# Tuning a minibinder against a four-helix bundle

The target is a four-helix bundle protein from the Patescibacteria group. Its binding site is a mostly helical surface where hydrophobic side chains lie among polar and charged ones, many of them acidic.

Target sequence: MAQKFRFRNFKVYNDAIDFRSKIKELVRKYFPKEEQYILVDQIIRAVNSIILNIAEGSDRGTDKDFALFLNRAHTSLCEVVSCLDIALSDGYISQSIYDEYVIKSTNLSDQITAFRRKLLTSPQK

Starting minibinder, 78 residues: MEDAEEDRREDPEAAAFAAEVEEELKGGSLDDQISAAFRMYAFVSFSGLPPSLRRKMLKVAKKQIKALLRKRAAEEAQ

A model of the two together, with the target as the first chain:
């Protein structure tokens, strides 16, 4: 039988959790102390929002509502990428590290987009 | 010497974009303003603008994002 909290079985949810752990490592290792309550705070808020929107969306009553929450998750992922852009621009991370995290972000973006597309092409309820 | 002030004063395209950003951010909560600033950043990032102009506009948008984030940090410390 399906587990309670079915979102825990979604690959996208588990990958978002792992992504958050990677972002926490990144900011601890490379972001300077003066960003702690500014850029670090923002990127962590954004990645938390990805995870929470996937979870909340999965418990909505319709696929249309779930797709809306997946859009919110994707918007939050765009904010994470913008924070990575700023970190690169300010010299906190190398181009090589930036590219690595853009690859992780793209993988997550593809999963969210594919999931949303599947919800919207299913028989409407 | 001012940090980016010379660029702003002597670059009318950057100044015009900075004014547009300020108008877009009028009204709403601080969270709404932060969201709008990120939308402007994304808009410029995916624009078809010439690379040198796009870099200048991203610099302006980045400055605004960081200013708003500093404002939020100050308010939360109250």
């Amino acid at each position: 039988m399906a587990q309670k909290f079915r979102f825990r079985n979604f690959k996208v949810y588990n990958d978002a959790i792992d992504f958050r752990s990677k972002i926490k490592e990144l900011v601890r290792k490379y972001f300077p102390k003066e960003e702690q309550y500014i850029l670090v705070d923002q990127i962590i808020r954004a990645v938390n929002s990805i995870i929470l929107n996937i979870a909340e969306g999965s418990d909505r009553g319709t696929d249309k509502d779930f797709a809306l929450f997946l859009n919110r998750a994707h918007t939050s992922l765009c904010e994470v990428v913008s924070c990575l852009d700023i970190a690169l621009s300010d010299g906190y991370i190398s181009q090589s590290i930036y590219d690595e995290y853009v690859i992780k972000s793209t993988n997550l973006s593809d999963q969210i987009t594919a999931f949303r597309r599947k919800l919207l092409t299913s028989p409407q309820k | 010497m001012e940090d980016a002030e010379e660029d702003r004063r002597e670059d009318p395209e950057a100044a015009a974009f900075a004014a547009e950003v300020e108008e877009e951010l009028k009204g709403g909560s601080l969270d709404d303003q932060i969201s709008a600033a990120f939308r402007m950043y994304a808009f410029v990032s995916f624009s078809g603008l010439p690379p040198s102009l796009r870099r200048k506009m991203l610099k302006v948008a980045k400055k605004q994002i960081k200013a708003l984030l500093r404002k939020r940090a100050a308010e939360e410390a109250q």

All structures and binding effects here are computed predictions, not measurements. Each candidate is made from the running best, initially the starting design. Mutations are always in the binder, and the target's residues are marked as such.

## The contact face of binder helices 3 and 4

Candidate 1 changes Lys66 to Arg and Arg70 to Glu on helix 4. Lys66 forms salt bridges with target Glu35 and Asp90, and Arg70 rests against target Ile38. Is the predicted effect on affinity positive, negative, or null?

Result: Negative. Both new residues keep the same partners, so the contacts do not explain the loss. Glu70 may be unwelcome near an already acidic surface.

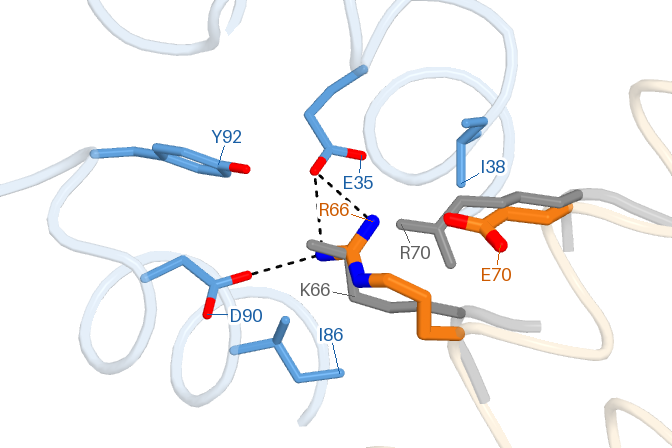
Lys66 to Arg and Arg70 to Glu, with old side chains gray, new ones orange, and target residues, including Glu35, Ile38 and Asp90, blue. Only one of the repeated predictions is pictured each time, with dashes for its possible hydrogen bonds; some don't hold up in repeat predictions, and the text doesn't count them.

Candidate 2 changes Phe38 to Asn, Leu69 to Trp, Arg70 to Phe and Arg72 to Glu. Phe38, on helix 3, nestles among target Gln42, Glu79, Ser82 and Cys83, while the others cover target Ile38, Asp41, Gln42 and Arg45. Is this set likely to harm binding?

Result: Yes, it is predicted to be very harmful. No reliable bound arrangement emerges. Losing the aromatic ring and reversing a charge beside target Asp41 are both plausible causes.

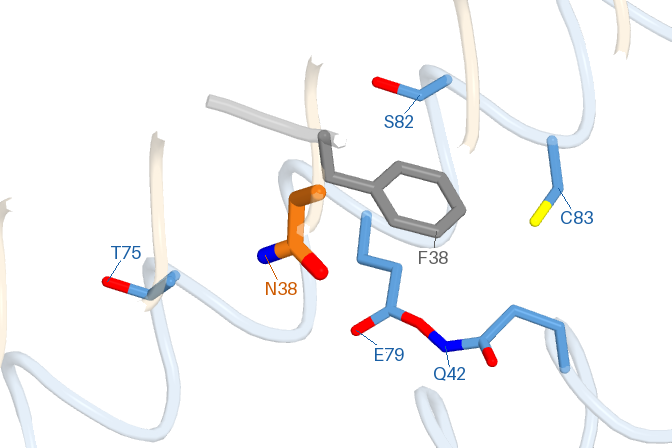
Phe38 to Asn beside target Gln42, Glu79, Ser82 and Cys83.

Candidate 3 changes Ile65 to Phe, Leu69 to Phe, Arg70 to Tyr and Glu76 to Trp. Ile65 touches target Ile86, Leu69 and Arg70 meet target Ile38, and Glu76 pairs with target Arg45. What is the likely effect?

Result: A large loss in predicted binding. The binder cannot be placed with confidence, perhaps because so many bulky rings crowd the face of helix 4.

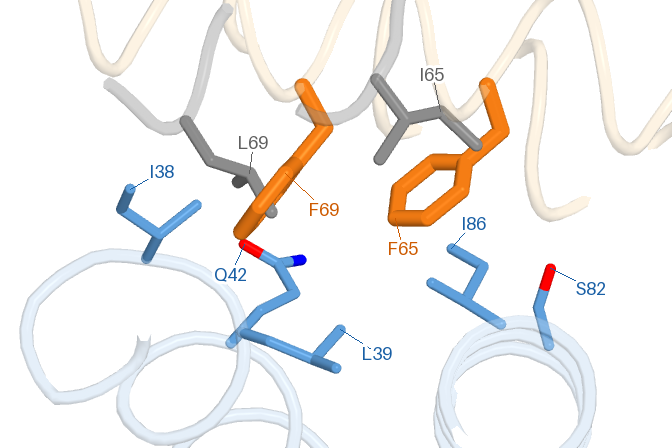
Leu69 to Phe and Ile65 to Phe near target Ile38, Gln42 and Ile86.

Candidate 4 changes Ile34 to Leu and Glu76 to Ile. Ile34 grazes target Gln42, and Glu76 forms a salt bridge with target Arg45 while lying near the like-charged target Asp41. Does this pair improve binding?

Result: No, it makes predicted binding much worse. The docking becomes uncertain. Isoleucine cannot supply the salt bridge, which may matter, though the altered shape at position 34 could also contribute.

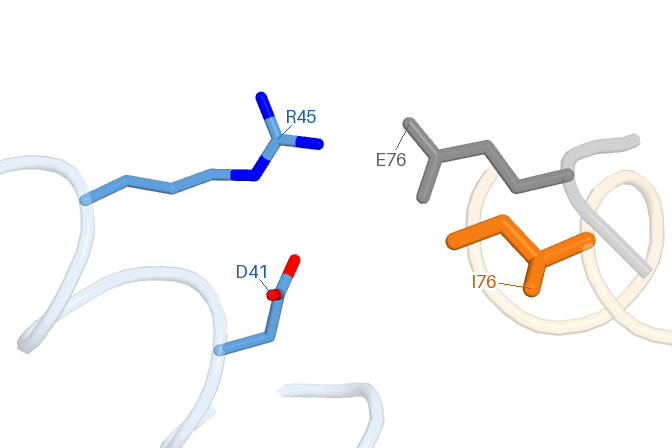
Glu76 to Ile beside target Asp41 and Arg45.

Candidate 5 changes Phe38 to Tyr, Tyr41 to Ser, Leu69 to Ile and Glu76 to Ile. Tyr41 lies against target Ser82, Asp85 and Ile86, Phe38 and Leu69 share target Gln42, and Glu76 reaches target Arg45. Is this variant a weaker or stronger partner?

Result: Far weaker, by prediction. It finds no dependable position on the target. Serine probably leaves a gap where the ring was, but the mutations cannot be judged separately.

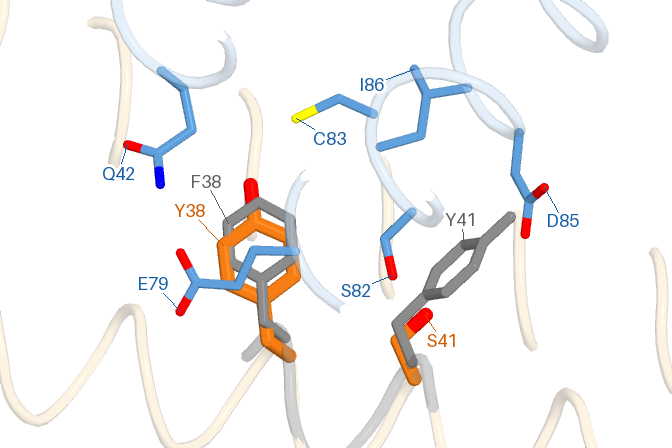
Phe38 to Tyr and Tyr41 to Ser, overlaid on the earlier pose, near target Gln42, Ser82 and Ile86.

## Around target Ile86 and Ile38

Candidate 6 changes Tyr41 to Met on helix 3 and Leu58 to Phe on helix 4. Tyr41 contacts target Ser82, Asp85 and Ile86, whereas Leu58 has no lasting target contact. What happens to binding with this pair?

Result: Predicted binding improves, and this becomes the running best. Met41 retains target Ser82 and Ile86, while Phe58 spreads over target Asp85, Ile86 and Ser89. The ring seems to span a gap that leucine cannot, with flexible methionine fitting alongside.

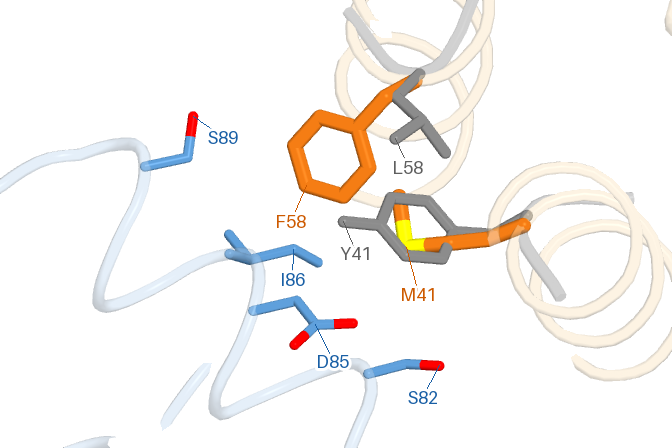
Tyr41 to Met and Leu58 to Phe beside target Ser82, Asp85, Ile86 and Ser89.

Candidate 7 changes Ile34 to Gln, Ile65 to Val, Arg72 to Gln and Ala73 to Tyr. Arg72 forms a salt bridge with target Asp41 and a hydrogen bond to target Gln42, which Ile34 brushes. Ile65 meets target Ile86, and Ala73 meets target Tyr37. Is the computed effect on affinity positive, negative, or null?

Result: Strongly negative. The complex is too uncertain to read, but removing the charge at 72 and shortening Ile65 could both loosen it.

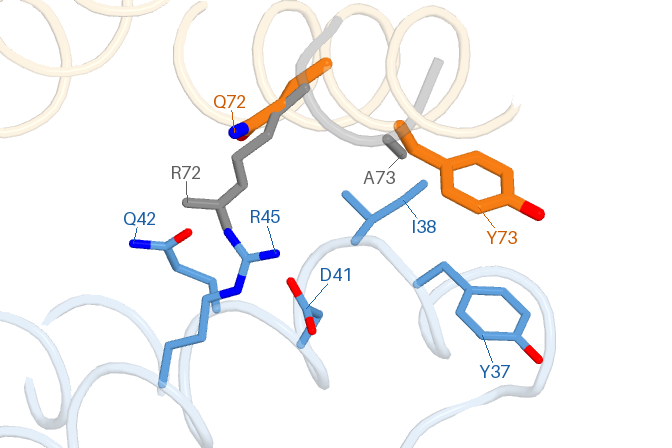
Arg72 to Gln and Ala73 to Tyr near target Tyr37, Asp41, Gln42 and Arg45.

Candidate 8 changes Met41 to Phe and Phe58 to Tyr. Met41 touches target Ser82 and Ile86, and Phe58 covers target Asp85, Ile86 and Ser89. Are these mutations likely to harm binding?

Result: Yes, harm is predicted. Phe41 adds contact with target Asp85. Tyr58 hydrogen-bonds to that residue's backbone and keeps target Ser89, but leaves target Ile86. The polar bond may be poor compensation for hydrophobic packing.

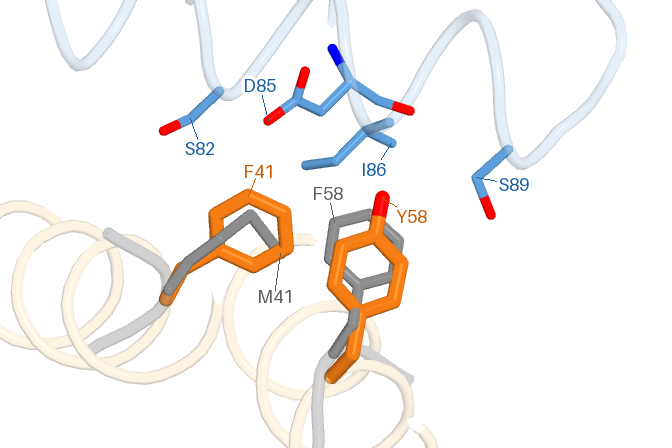
Phe58 to Tyr and Met41 to Phe beside target Ser82, Asp85, Ile86 and Ser89.

Candidate 9 changes Ser35 to Ala and Leu69 to Val. Ser35 skims target Glu79, and Leu69 sits against target Ile38 and Gln42. What effect is likely?

Result: A large drop in computed binding. Both positions keep their partners, and binder Lys66 even gains contact with target Ile38, so the contacts offer little explanation. Valine, shorter and less suited to helices, may fit less snugly.

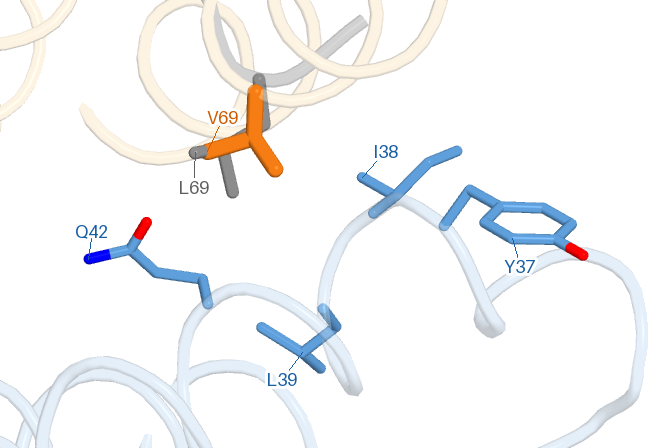
Leu69 to Val near target Tyr37, Ile38, Leu39 and Gln42.

Candidate 10 changes Ser45 to Ala and Leu69 to Pro. Ser45 only just reaches target Asp85, while Leu69 leans on target Ile38 and Gln42. Does this improve binding?

Result: No, modelled binding is far worse. No convincing complex forms. Proline lacks the backbone hydrogen that a helix needs for its hydrogen bonds, so it probably distorts helix 4.

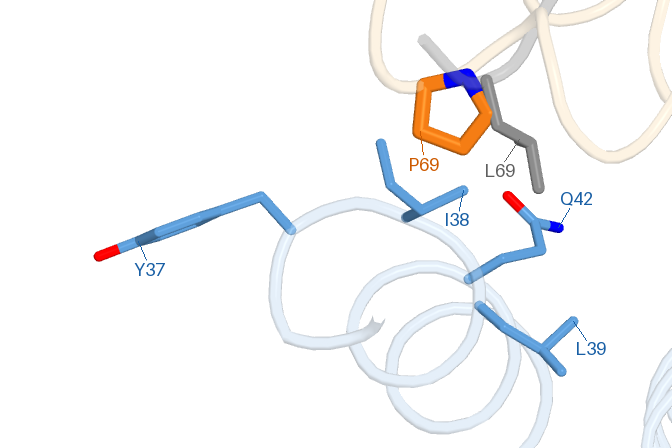
Leu69 to Pro, overlaid on the earlier pose, near target Ile38 and Gln42.

Candidate 11 changes Phe17 to Tyr, Phe58 to Leu, Lys63 to Glu and Lys66 to Arg. Phe17, on helix 2, and Lys63 have no regular target partners. Phe58 covers target Asp85, Ile86 and Ser89, and Lys66 pairs with target Glu35 and Asp90. Is this a weaker or stronger partner?

Result: Much weaker, as modelled. Arg66 keeps the salt bridges, but Leu58 loses touch with the target. Binder Lys62 gives up its bridge to target Asp90 and settles against target Ser89. Lost packing and poorer charge pairing may add together.

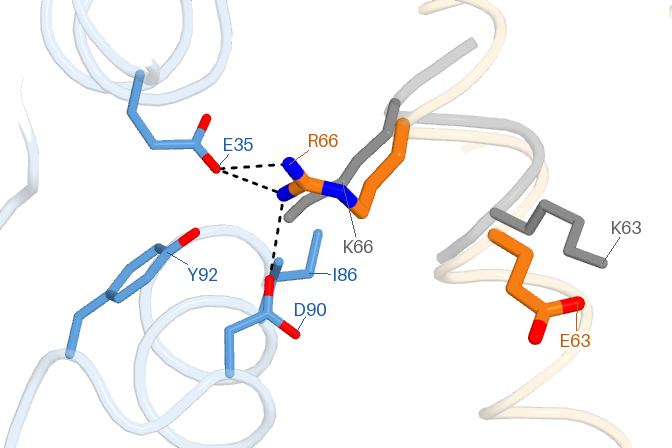
Lys66 to Arg and Lys63 to Glu near target Glu35, Ile86 and Asp90.

## The patch between target Gln42 and Cys83

Candidate 12 changes Ile34 to Val and Phe38 to Trp. Ile34 lightly touches target Gln42, and Phe38 sits among target Gln42, Glu79, Ser82 and Cys83. What happens to binding?

Result: It is predicted to get much weaker. Trp38 keeps those partners, reaches target Ile86 and hydrogen-bonds to target Glu79. However, binder Ile65 loses target Ile86 and Val34 falls out of contact, suggesting that the larger ring displaces its neighbours.

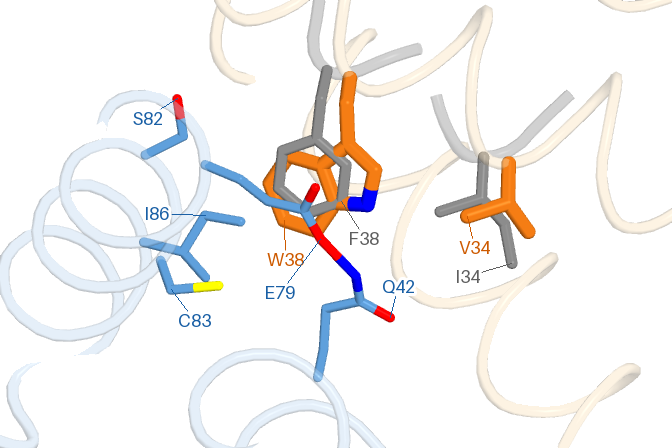
Phe38 to Trp and Ile34 to Val near target Gln42, Glu79, Cys83 and Ile86.

Candidate 13 changes Phe38 to Tyr, Ser45 to Leu, Arg72 to Glu and Glu76 to Asp. Phe38 occupies the patch by target Cys83, Ser45 grazes target Asp85, and Arg72 and Glu76 pair with target Asp41 and Arg45 respectively. Is the expected effect on affinity positive, negative, or null?

Result: Negative, by a wide margin. The binder's placement is unreliable. Repulsion between Glu72 and target Asp41 is one possible cause, and a poorly accommodated hydroxyl at 38 is another.

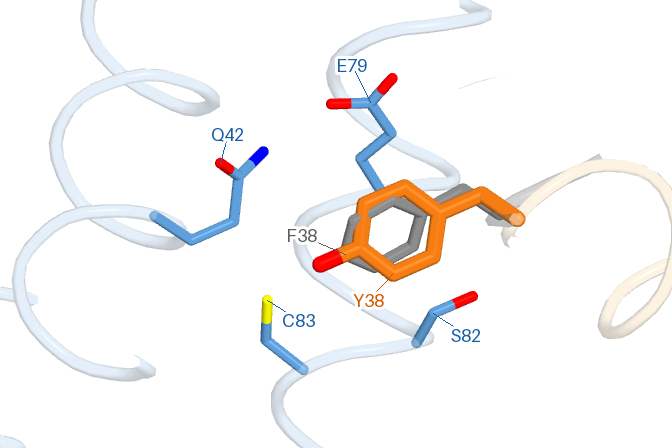
Phe38 to Tyr, overlaid on the earlier pose, beside target Gln42, Glu79, Ser82 and Cys83.

Candidate 14 changes Phe38 to Asn, Lys66 to Arg, Leu69 to Met and Arg72 to Gln. Phe38, Leu69 and Arg72 all contact target Gln42, while Lys66 bridges to target Glu35 and Asp90. Is this likely to be harmful?

Result: Yes, severe harm to binding is predicted. There is no trustworthy structure to inspect, though small, polar asparagine seems a poor substitute for the ring.

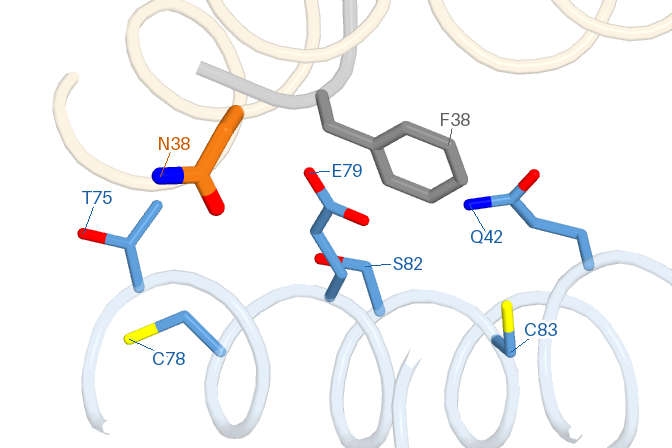
Phe38 to Asn, overlaid on the earlier pose, near target Gln42, Glu79, Ser82 and Cys83.

## The rim of the site and the neighbouring packing

Candidate 15 changes Arg8 to Ala on helix 1, Asp31 to Glu and Ala42 to Gln on helix 3, and Lys66 to Tyr. Only Lys66 consistently engages the target, through salt bridges to its Glu35 and Asp90. What is the likely effect?

Result: A gain in predicted binding, making this the running best. Glu31 forms a salt bridge with target Arg45. Binder Gln42 touches target Cys78 and hydrogen-bonds to target Ser82. Tyr66 lies against target Glu35, Ile38 and Ile86, with a hydrogen bond to that glutamate, while Ala8 makes no lasting contact.

In exchange, Met41 leaves target Ser82, Ala73 leaves target Tyr37, and Lys62 loses its hydrogen bond to target Ser89. Longer reach and added packing probably outweigh these losses, though no single mutation can take the credit.

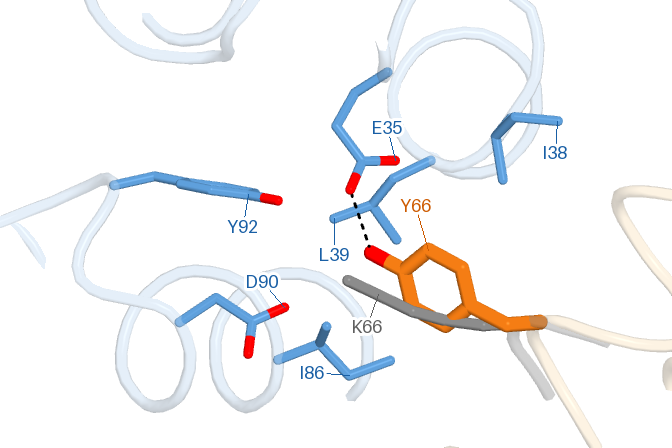
Lys66 to Tyr near target Glu35, Ile38, Ile86 and Asp90.

Candidate 16 changes Glu2 to Val, Pro12 to Ala, Gln42 to Ala and Phe58 to Leu. The first two lie outside the interface. Binder Gln42 meets target Cys78 and Ser82, and Phe58 meets target Asp85, Ile86 and Ser89. Does this set improve binding?

Result: No, it makes computed binding worse. Neither Ala42 nor Leu58 holds onto the target, although Met41 regains target Ser82. Both replacements are probably too small to bridge the distance.

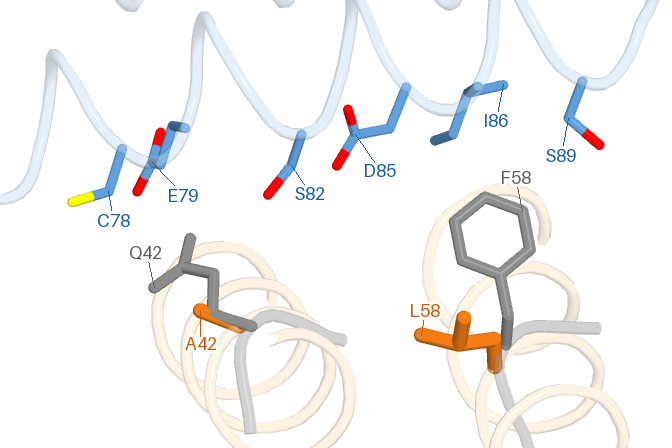
Phe58 to Leu and Gln42 to Ala near target Cys78, Ser82, Ile86 and Ser89.

Candidate 17 changes Phe58 to Leu and Lys62 to Arg. Both original residues touch target Ile86, and Lys62 also forms a salt bridge with target Asp90. Is this variant a weaker or stronger partner?

Result: Weaker, the prediction suggests. Leu58 disengages, and Arg62 keeps target Ile86 but lacks the salt bridge. Met41 picks up target Ser82 and Tyr66 hydrogen-bonds to target Asp90, apparently without making up the difference.

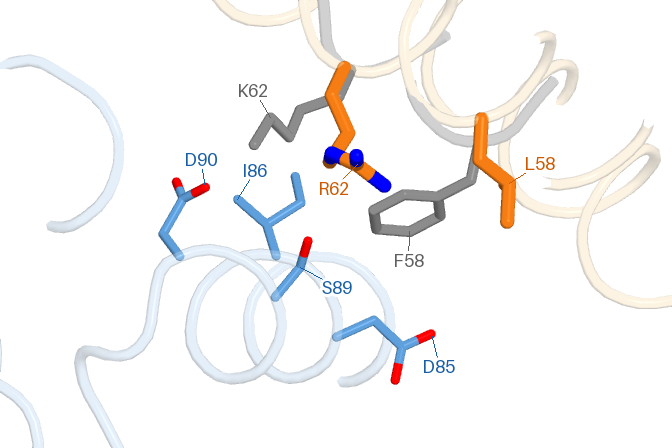
Lys62 to Arg and Phe58 to Leu beside target Asp85, Ile86, Ser89 and Asp90.

Candidate 18 changes Ser35 to Ala, Met57 to Tyr, Phe58 to Leu and Tyr66 to Lys. Ser35 brushes target Glu79, Met57 has no regular target partner, and Phe58 and Tyr66 cover target Ile86 and nearby residues. What happens to binding here?

Result: Predicted binding gets weaker. Lys66 touches target Ile86 and restores its salt bridges, while Lys62 and Ala73 recover target Ser89 and Tyr37 respectively. Leu58 and Tyr57 stay unengaged. The lost aromatic packing may be worth more than the recovered contacts.

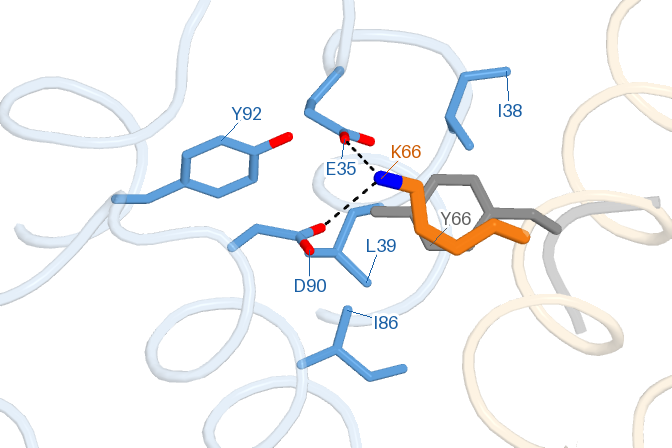
Tyr66 to Lys near target Glu35, Ile38, Ile86 and Asp90.

Candidate 19 changes Glu31 to Gln and Phe38 to Tyr. Glu31 pairs with target Arg45, and Phe38 contacts target Gln42, Glu79, Ser82 and Cys83. Is the modelled effect on affinity positive, negative, or null?

Result: Strongly negative. Gln31 loses the salt bridge, while Tyr38 keeps the ring's partners. Hydrogen bonds appear from binder Ser45 to target Asp85 and from Tyr66 to target Asp90. The missing charge, the cost of burying a hydroxyl, or both could explain the decline.

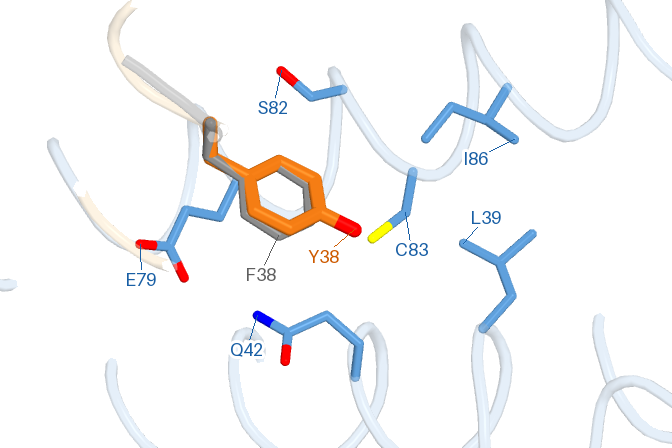
Phe38 to Tyr beside target Gln42, Glu79, Ser82 and Cys83.

## The interface as a whole

The overall best is candidate 15, predicted to bind far better than the starting design. It carries Tyr41 to Met and Leu58 to Phe from candidate 6, plus Arg8 to Ala, Asp31 to Glu, Ala42 to Gln and Lys66 to Tyr.

Final sequence: MEDAEEDAREDPEAAAFAAEVEEELKGGSLEDQISAAFRMMQFVSFSGLPPSLRRKMFKVAKKQIYALLRKRAAEEAQ

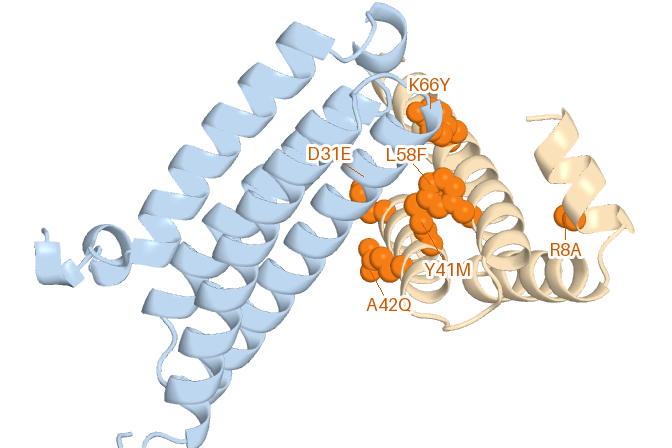
The final complex, with the target pale blue, the binder pale orange, and side chains that differ from the start as orange spheres.

The predictions favor a closely fitted hydrophobic centre. Phe38 fills the patch between target Gln42 and Cys83, Leu69 covers target Ile38, and flexible Met41 joins aromatic Phe58 and Tyr66 around target Ile86.

Around that centre, they favor long polar side chains with complementary partners: Glu31 and Glu76 for target Arg45, Arg72 for target Asp41, Lys62 for target Asp90, and binder Gln42 for target Ser82.

Every candidate combines mutations, so advice on single positions remains an inference. With that caution, the predictions favor leaving Phe38 and Leu69 alone, since even close substitutes appear only in much poorer candidates. They also argue against shrinking Phe58, putting proline in helix 4, loading that helix with several new rings at once, and removing or reversing the charges that face target Asp41 and Arg45.